Mutational analysis of a minibinder designed against ribosome-binding factor A

The target is ribosome-binding factor A from Lentisphaerota, a bacterial protein that assists maturation of the small ribosomal subunit.

Target sequence, which may be one domain of the protein: MSVDRITRLNALLQRELGQLVVTYVAPEMPGVLITITGVRVASNLRSATVFFSVYGTDAEDQSEKVLALLQKKRALLQSAIATKVLMKYTPVLRFKYDATPARADRVMEILAELQLSEQDSEHNV

The site considered here includes a helix spanning Q14 to P27, the loop P30 to V32 and the strand L33 to I36. It also takes in Y55 with the loop that follows, and the region from A104 through a C-terminal helix to E118. The binder is a helical protein of 64 residues that begins without a reliably predicted position on the target.

Starting binder sequence: SLGRLLAAAVNAYNAGMIEEAKKYYKSFIKEGRKSSERERFKKYFSSEEKAERIIEEIEEKLEQ

Predicted complex (target, then binder):
């Protein structure tokens, strides 16, 4: 399996799982932000490690609950991937908590800077 | 909901989908101006102070 194909698959799965988590998992954990920070598909394509982060004032207490919920929803998430991503073989998803510092805060700062710089020319009343 | 819009923005950004992230972020700001949602979503950040500061900075810059 070429490195380019696995890299593209990692990116594609990260995109789809990010949307699926927002749709199917996040509503059961209101008050926390669940994000997908990376996906690493195994070279044999039989499994994929899905890294997630949890943000919020209760995030550390909630990370184990989010992991359990992701594992409970694994079959649903795998089925949804199979319908959204054209793959010969749907990998088994393995979830790992990413304790890396709060990416949500940094991402929001970056998006705010990009949006304000691009919208400087107009505003409505 | 406000939390889903923020999650969508961050997940789109992490996946390299910058234009989608911006669209979700704009919707997040629009919804976040409704007072009924703001207190609930301050809990998504690592601290309430950081969440409030980010929101205030964005709103201040939009007024310019």
């Amino acid at each position: 399996m070429s490195v380019d194909r696995i890299t593209r698959l990692n990116a594609l799965l990260q995109r789809e799982l990010g949307q699926l988590v927002v749709t199917y998992v996040a509503p059961e954990m209101p008050g926390v932000l669940i994000t997908i920070t990376g996906v690493r598909v195994a070279s044999n394509l039989r499994s994929a490690t899905v890294f997630f982060s949890v943000y919020g004032t209760d995030a550390e207490d909630q990370s184990e609950k989010v992991l359990a919920l992701l594992q409970k929803k694994r079959a649903l998430l795998q089925s949804a991937i199979a319908t959204k991503v054209l793959m010969k073989y749907t990998p088994v998803l393995r979830f790992k908590y990413d304790a890396t510092p709060a990416r949500a805060d940094r991402v929001m700062e970056i998006l705010a800077e990009l949006q304000l710089s691009e919208q400087d020319s107009e505003h409505n009343v | 909901s406000l939390g889903r819009l923020l999650a969508a923005a961050v997940n789109a950004y992490n996946a390299g989908m910058i234009e989608e992230a911006k669209k979700y972020y704009k919707s997040f700001i629009k919804e976040g101006r409704k007072s009924s949602e703001r207190e609930r979503f301050k809990k998504y950040f690592s601290s309430e102070e950081k969440a409030e500061r980010i929101i205030e900075e964005i709103e201040e810059k939009l007024e310019q």

All structures and outcomes below are computed predictions, and none has been tested experimentally. Each variant is made from, and compared with, the best design so far, called the parent.

1. A21G+F28L leaves the prediction essentially unchanged. Both mutations shrink side chains in binder helix 2, but neither parent nor variant can be placed on the target with confidence, so there are no contacts to interpret. The starting design remains the parent.

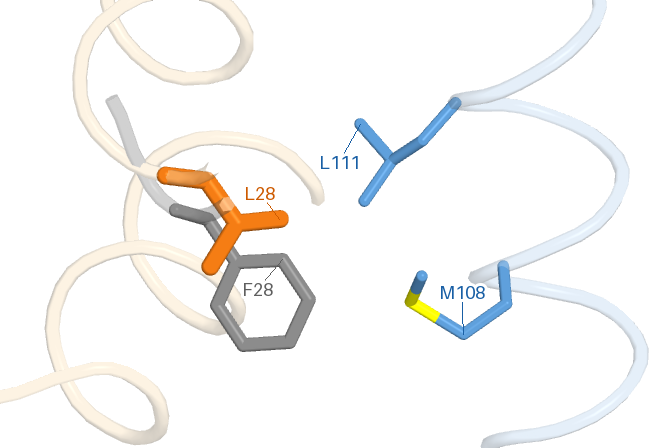
F28L with target M108 and L111, showing the old side chain in gray, the new one in orange and target residues in blue. Dashes in these pictures mark polar contacts in a single prediction; only those that persist from model to model count as bonds in the text.

2. A7N+N14L outperforms the parent in silico by a wide margin. The binder now takes up a defined position, with both helix 1 mutations at the interface. N7 hydrogen-bonds to the backbone of target V32 and I34 and lies against A26 and L33. Binder L14 meets target T35, R103 and V107, while its backbone bonds to Q14. An amide plausibly suits the exposed backbone, and leucine the partly nonpolar patch, although their contributions cannot be separated. Both are carried forward.

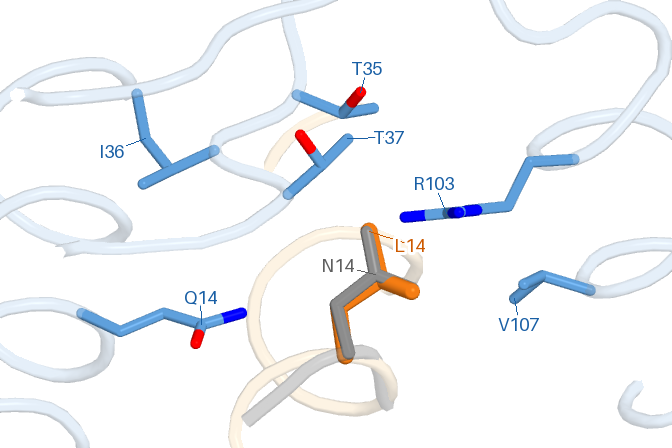
N14L among target Q14, T35, I36, T37, R103 and V107.

3. R4L+I54Y is predicted to bind more weakly. In helix 1, R4 only grazes target V22, whereas leucine rests on A26 and P27. In helix 4, tyrosine builds on a marginal contact with target A112 and hydrogen-bonds to Q115, while binder E57 loses target L116. Both mutated residues gain contacts, so these do not explain the decline. The parent is retained.

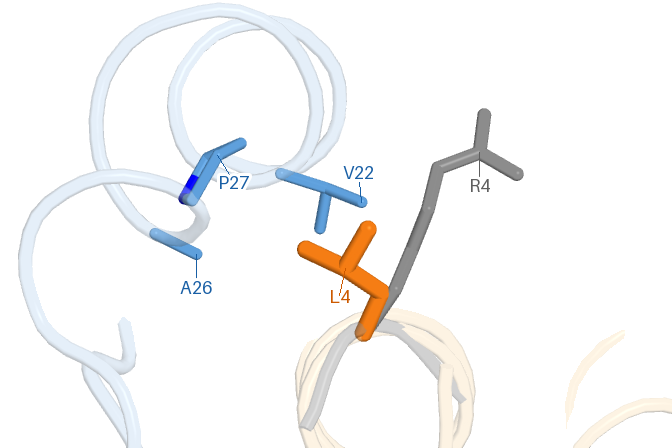
R4L with target V22, A26 and P27.

4. The calculation favors M17D+E57V, which becomes the parent. Loop residue 17 stays against target R15, where a negative charge may be a better match than methionine, though no salt bridge is modelled. Position 57 in helix 4 exchanges target L116 for glancing contact with M108 and Q115. The binder also shifts: L6 moves from target M108 to L111, N7 trades target A26 and its V32 bond for contact with V22, and N11 bonds to the backbone of target G18. Either mutation could be responsible.

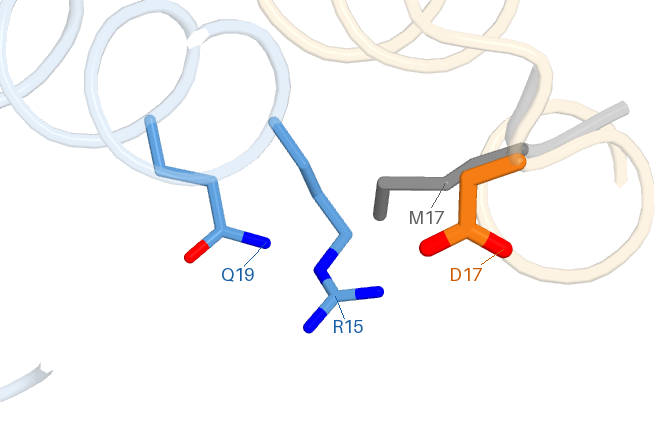
M17D with target R15 and Q19.

5. S47V+R53E is predicted to be severely damaging and is discarded. Loop residue S47 shares a backbone hydrogen bond with target G56, whereas valine, in a shifted complex, merely brushes E109 and A112. In helix 4, R53 lies against target M108, but glutamate finds no stable partner. Both losses may contribute.

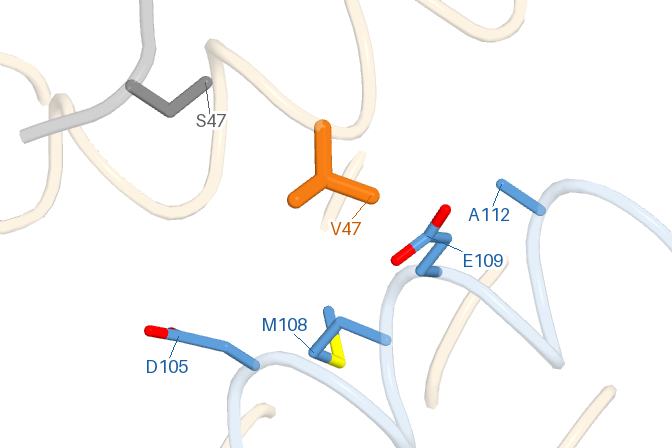
S47V with target D105, M108, E109 and A112, with the parent superimposed on the variant's pose.

6. N7F+N11Y greatly underperforms the parent in silico. Both helix 1 asparagines hydrogen-bond to the target backbone, N7 at I34 and N11 at G18, I34 and I36. With aromatic rings in their place, no reliable binding mode remains. The rings probably cannot reproduce these bonds or fit the same space, and the asparagines are kept.

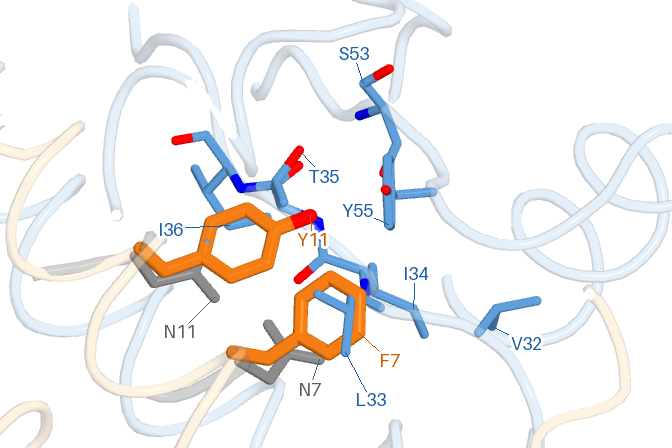
N7F+N11Y with target V32 to I36, S53 and Y55, with the variant superimposed on the parent's pose.

7. K50E+I54V, in helix 4, is strongly disfavored by the calculation. K50 lies along target Y55 and G56, bonds to the T57 backbone and forms a salt bridge with D58. Glutamate, which cannot donate that bond and has the opposite charge, only skims Y55 and A104. Binder V54 keeps isoleucine's contact with target L111 and adds M108, so the lysine looks the likelier loss, although it is not isolated here.

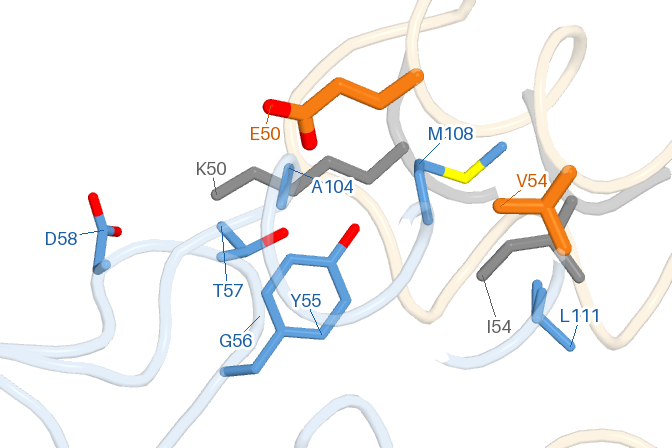
K50E+I54V with target Y55 to D58, A104, M108 and L111.

8. L6Q+K50E is predicted to bind far more weakly. In helix 1, L6 touches the hydrophobic target residues L33 and L111; as the binder shifts, glutamine meets L33 and M108. Binder E50 leaves the Y55 region of the target and ends up near acidic D105 and E109. Charge repulsion and a polar group in a nonpolar patch are both plausible costs.

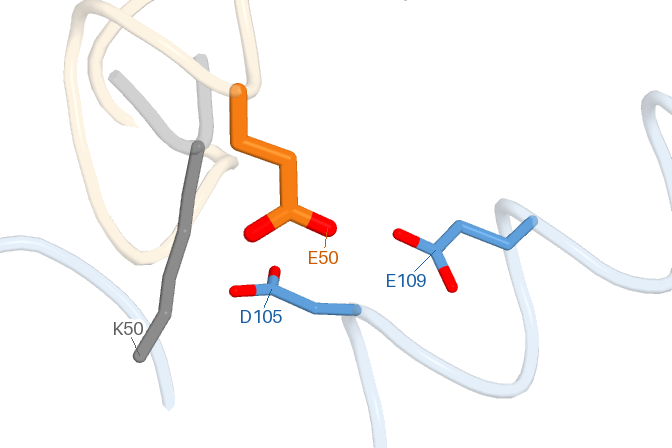
K50E with target D105 and E109, with the parent overlaid on the variant's pose.

9. K50L alone underperforms in silico. Leucine contacts target A104 in place of Y55 to D58. Binder F45 also loses target Y55, and binder S46 loses its backbone bond to target G56. Since a neutral replacement is also costly, the long, hydrogen-bonding lysine appears to help hold this target loop.

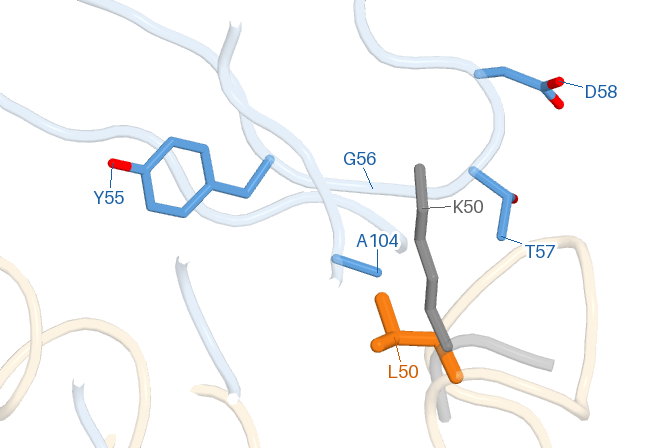
K50L with target Y55 to D58 and A104.

10. Much weaker binding is predicted for V10I+L14N, both in helix 1. Position 10 goes from target V107 and I110 to T35, A104 and V107. Asparagine at 14 gains a bond to the backbone of target I36 but gives up leucine's packing against T35 and I110. The binder shifts, and its Y13 leaves target E113 and L114. The added bond apparently cannot repay the lost contact around target I110.

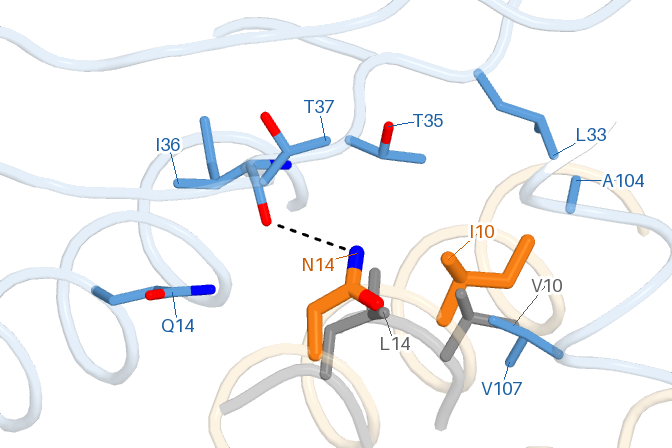
V10I+L14N with target Q14, L33, T35 to T37, A104 and V107.

11. Y13E+I54V is disfavored by the calculation. In helix 1, Y13 covers target I110, E113 and L114 and hydrogen-bonds to E113. In the rearranged complex, glutamate sits against M108 near the like charge of D105, while binder position 54 moves from target L111 to I110. Loss of the ring is a reasonable explanation, but I54V may share the cost.

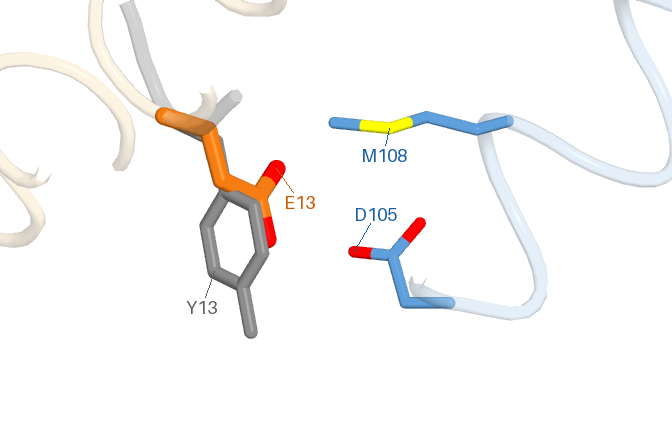
Y13E with target D105 and M108, with the parent overlaid on the variant's pose.

12. Y13R+F45G is predicted to be highly damaging. Arginine retains target I110 and forms a salt bridge with E113, but loses L114 and approaches positively charged R106. Binder loop residue F45 spans target G31, V32, L33, Y55 and G56, whereas glycine makes no lasting contact, and the binder shifts. The salt bridge seems a poor exchange for two aromatic surfaces.

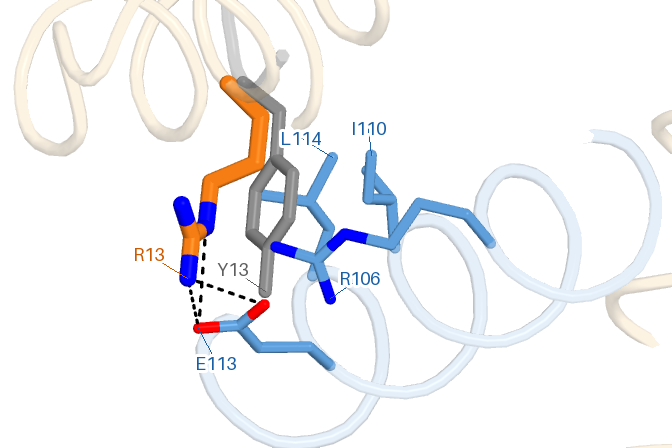
Y13R with target R106, I110, E113 and L114.

13. The calculation strongly disfavors K26L+K61E. Both lysines engage target E118, K26 from helix 2 by packing and K61 from helix 4 by a salt bridge. Their replacements make only faint contact around target Q115, and the binder is displaced. This suggests that positive charge suits this end of the target helix.

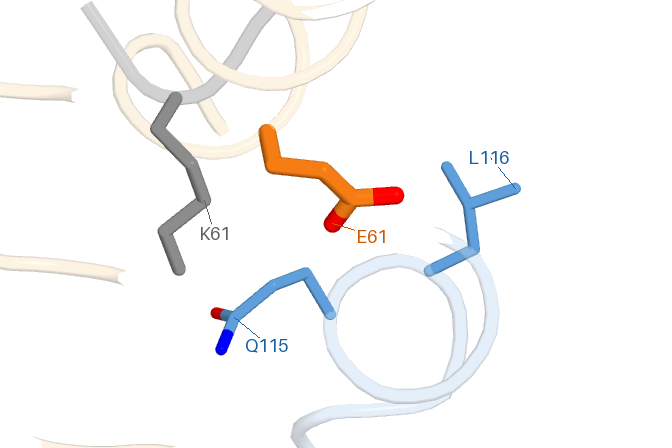
K61E with target Q115 and L116, with the parent superimposed on the variant's pose.

14. Y44M is predicted to bind more tightly and becomes the parent. In helix 3, the tyrosine rests on target G31, whereas methionine rests on P30. Binder S46 now hydrogen-bonds to the backbone of target G31 instead of G56, perhaps because the slimmer, flexible side chain makes room. Binder K50 loses its salt bridge with target D58, implying that this ion pair is dispensable.

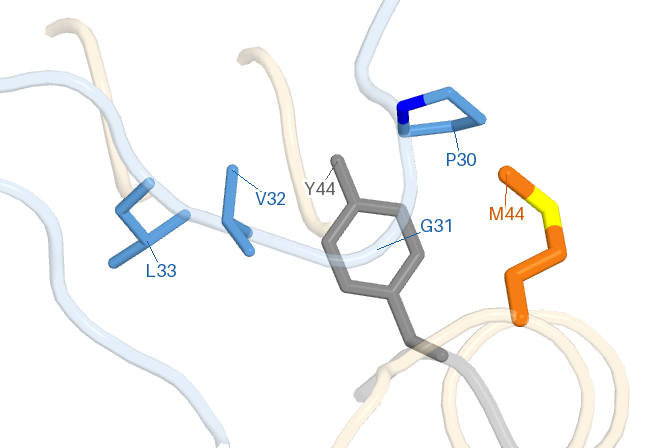
Y44M with target P30, G31, V32 and L33.

15. R53K is predicted to be tolerated, with no clear gain, so the parent stands. Arginine forms a salt bridge with target D105 and lies against M108, while lysine only grazes M108. Binder S46 and S47 lose target T57, and S47 gains a backbone bond to target G56. Either this compensates or the salt bridge contributes little.

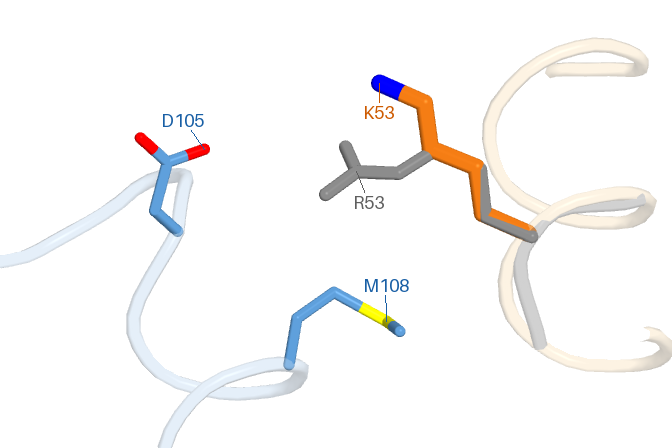
R53K with target D105 and M108.

16. N7D+K50I underperforms heavily in silico and is not retained. Aspartate preserves the contacts of N7 with target V22, L33 and I34, although a charge there may carry a cost. Isoleucine leaves target Y55 and G56 for A104, and binder F45 loses target Y55, much as with K50L. Binder N11 also loses its bond to target G18.

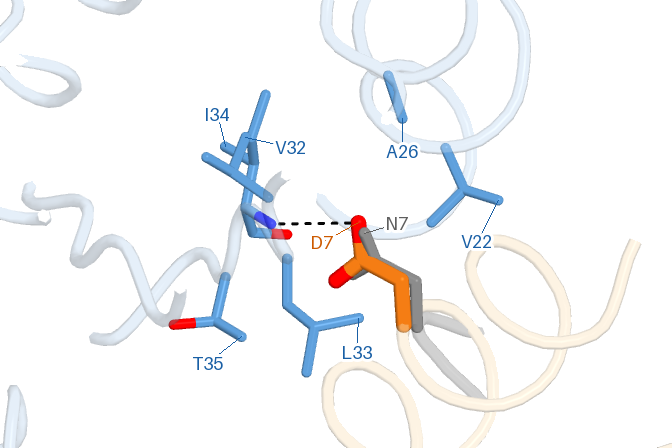
N7D with target V22, A26 and V32 to T35.

The best design overall is variant 14, which carries A7N+N14L+M17D+Y44M+E57V. It far outperforms the starting design in silico, and its interface is predicted with confidence.

Final binder sequence: SLGRLLNAAVNAYLAGDIEEAKKYYKSFIKEGRKSSERERFKKMFSSEEKAERIIEVIEEKLEQ

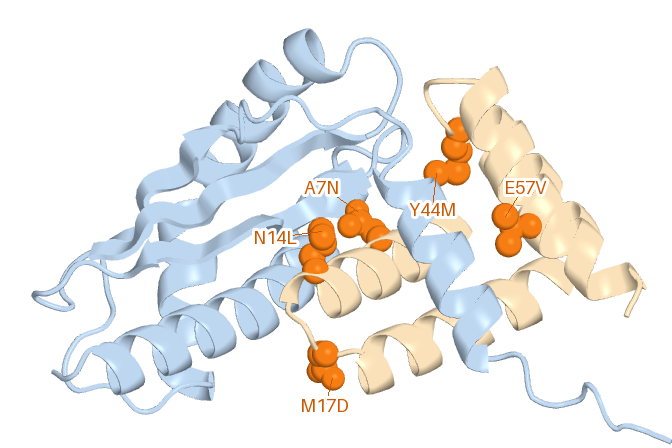
The final complex, with the target in pale blue, the binder in pale orange and side chains that differ from the start as orange spheres.

Taken together, the predictions favor a binder whose first helix offers small neutral amides, N7 and N11, to the target backbone around I34 and I36. Beside them, nonpolar L6, V10 and L14 and aromatic Y13 cover target L33, T35, V107, I110, L111 and L114. At the target's loops, the favored binder residues are a flexible methionine at 44, an aromatic ring at 45 and a lysine at 50. Around the edge, binder K26 and K61 face target E118 and binder D17 faces target R15, while position 53 accepts arginine or lysine. Single mutations support the preferences at 44, 50 and 53; the rest are inferred from paired changes. The calculations disfavor bulky rings at 7 and 11, polar or charged replacements at 6, 13 and 14, removal of the ring at 45, acidic or aliphatic residues at 50, and negative charge directed at the target's acidic C-terminal region.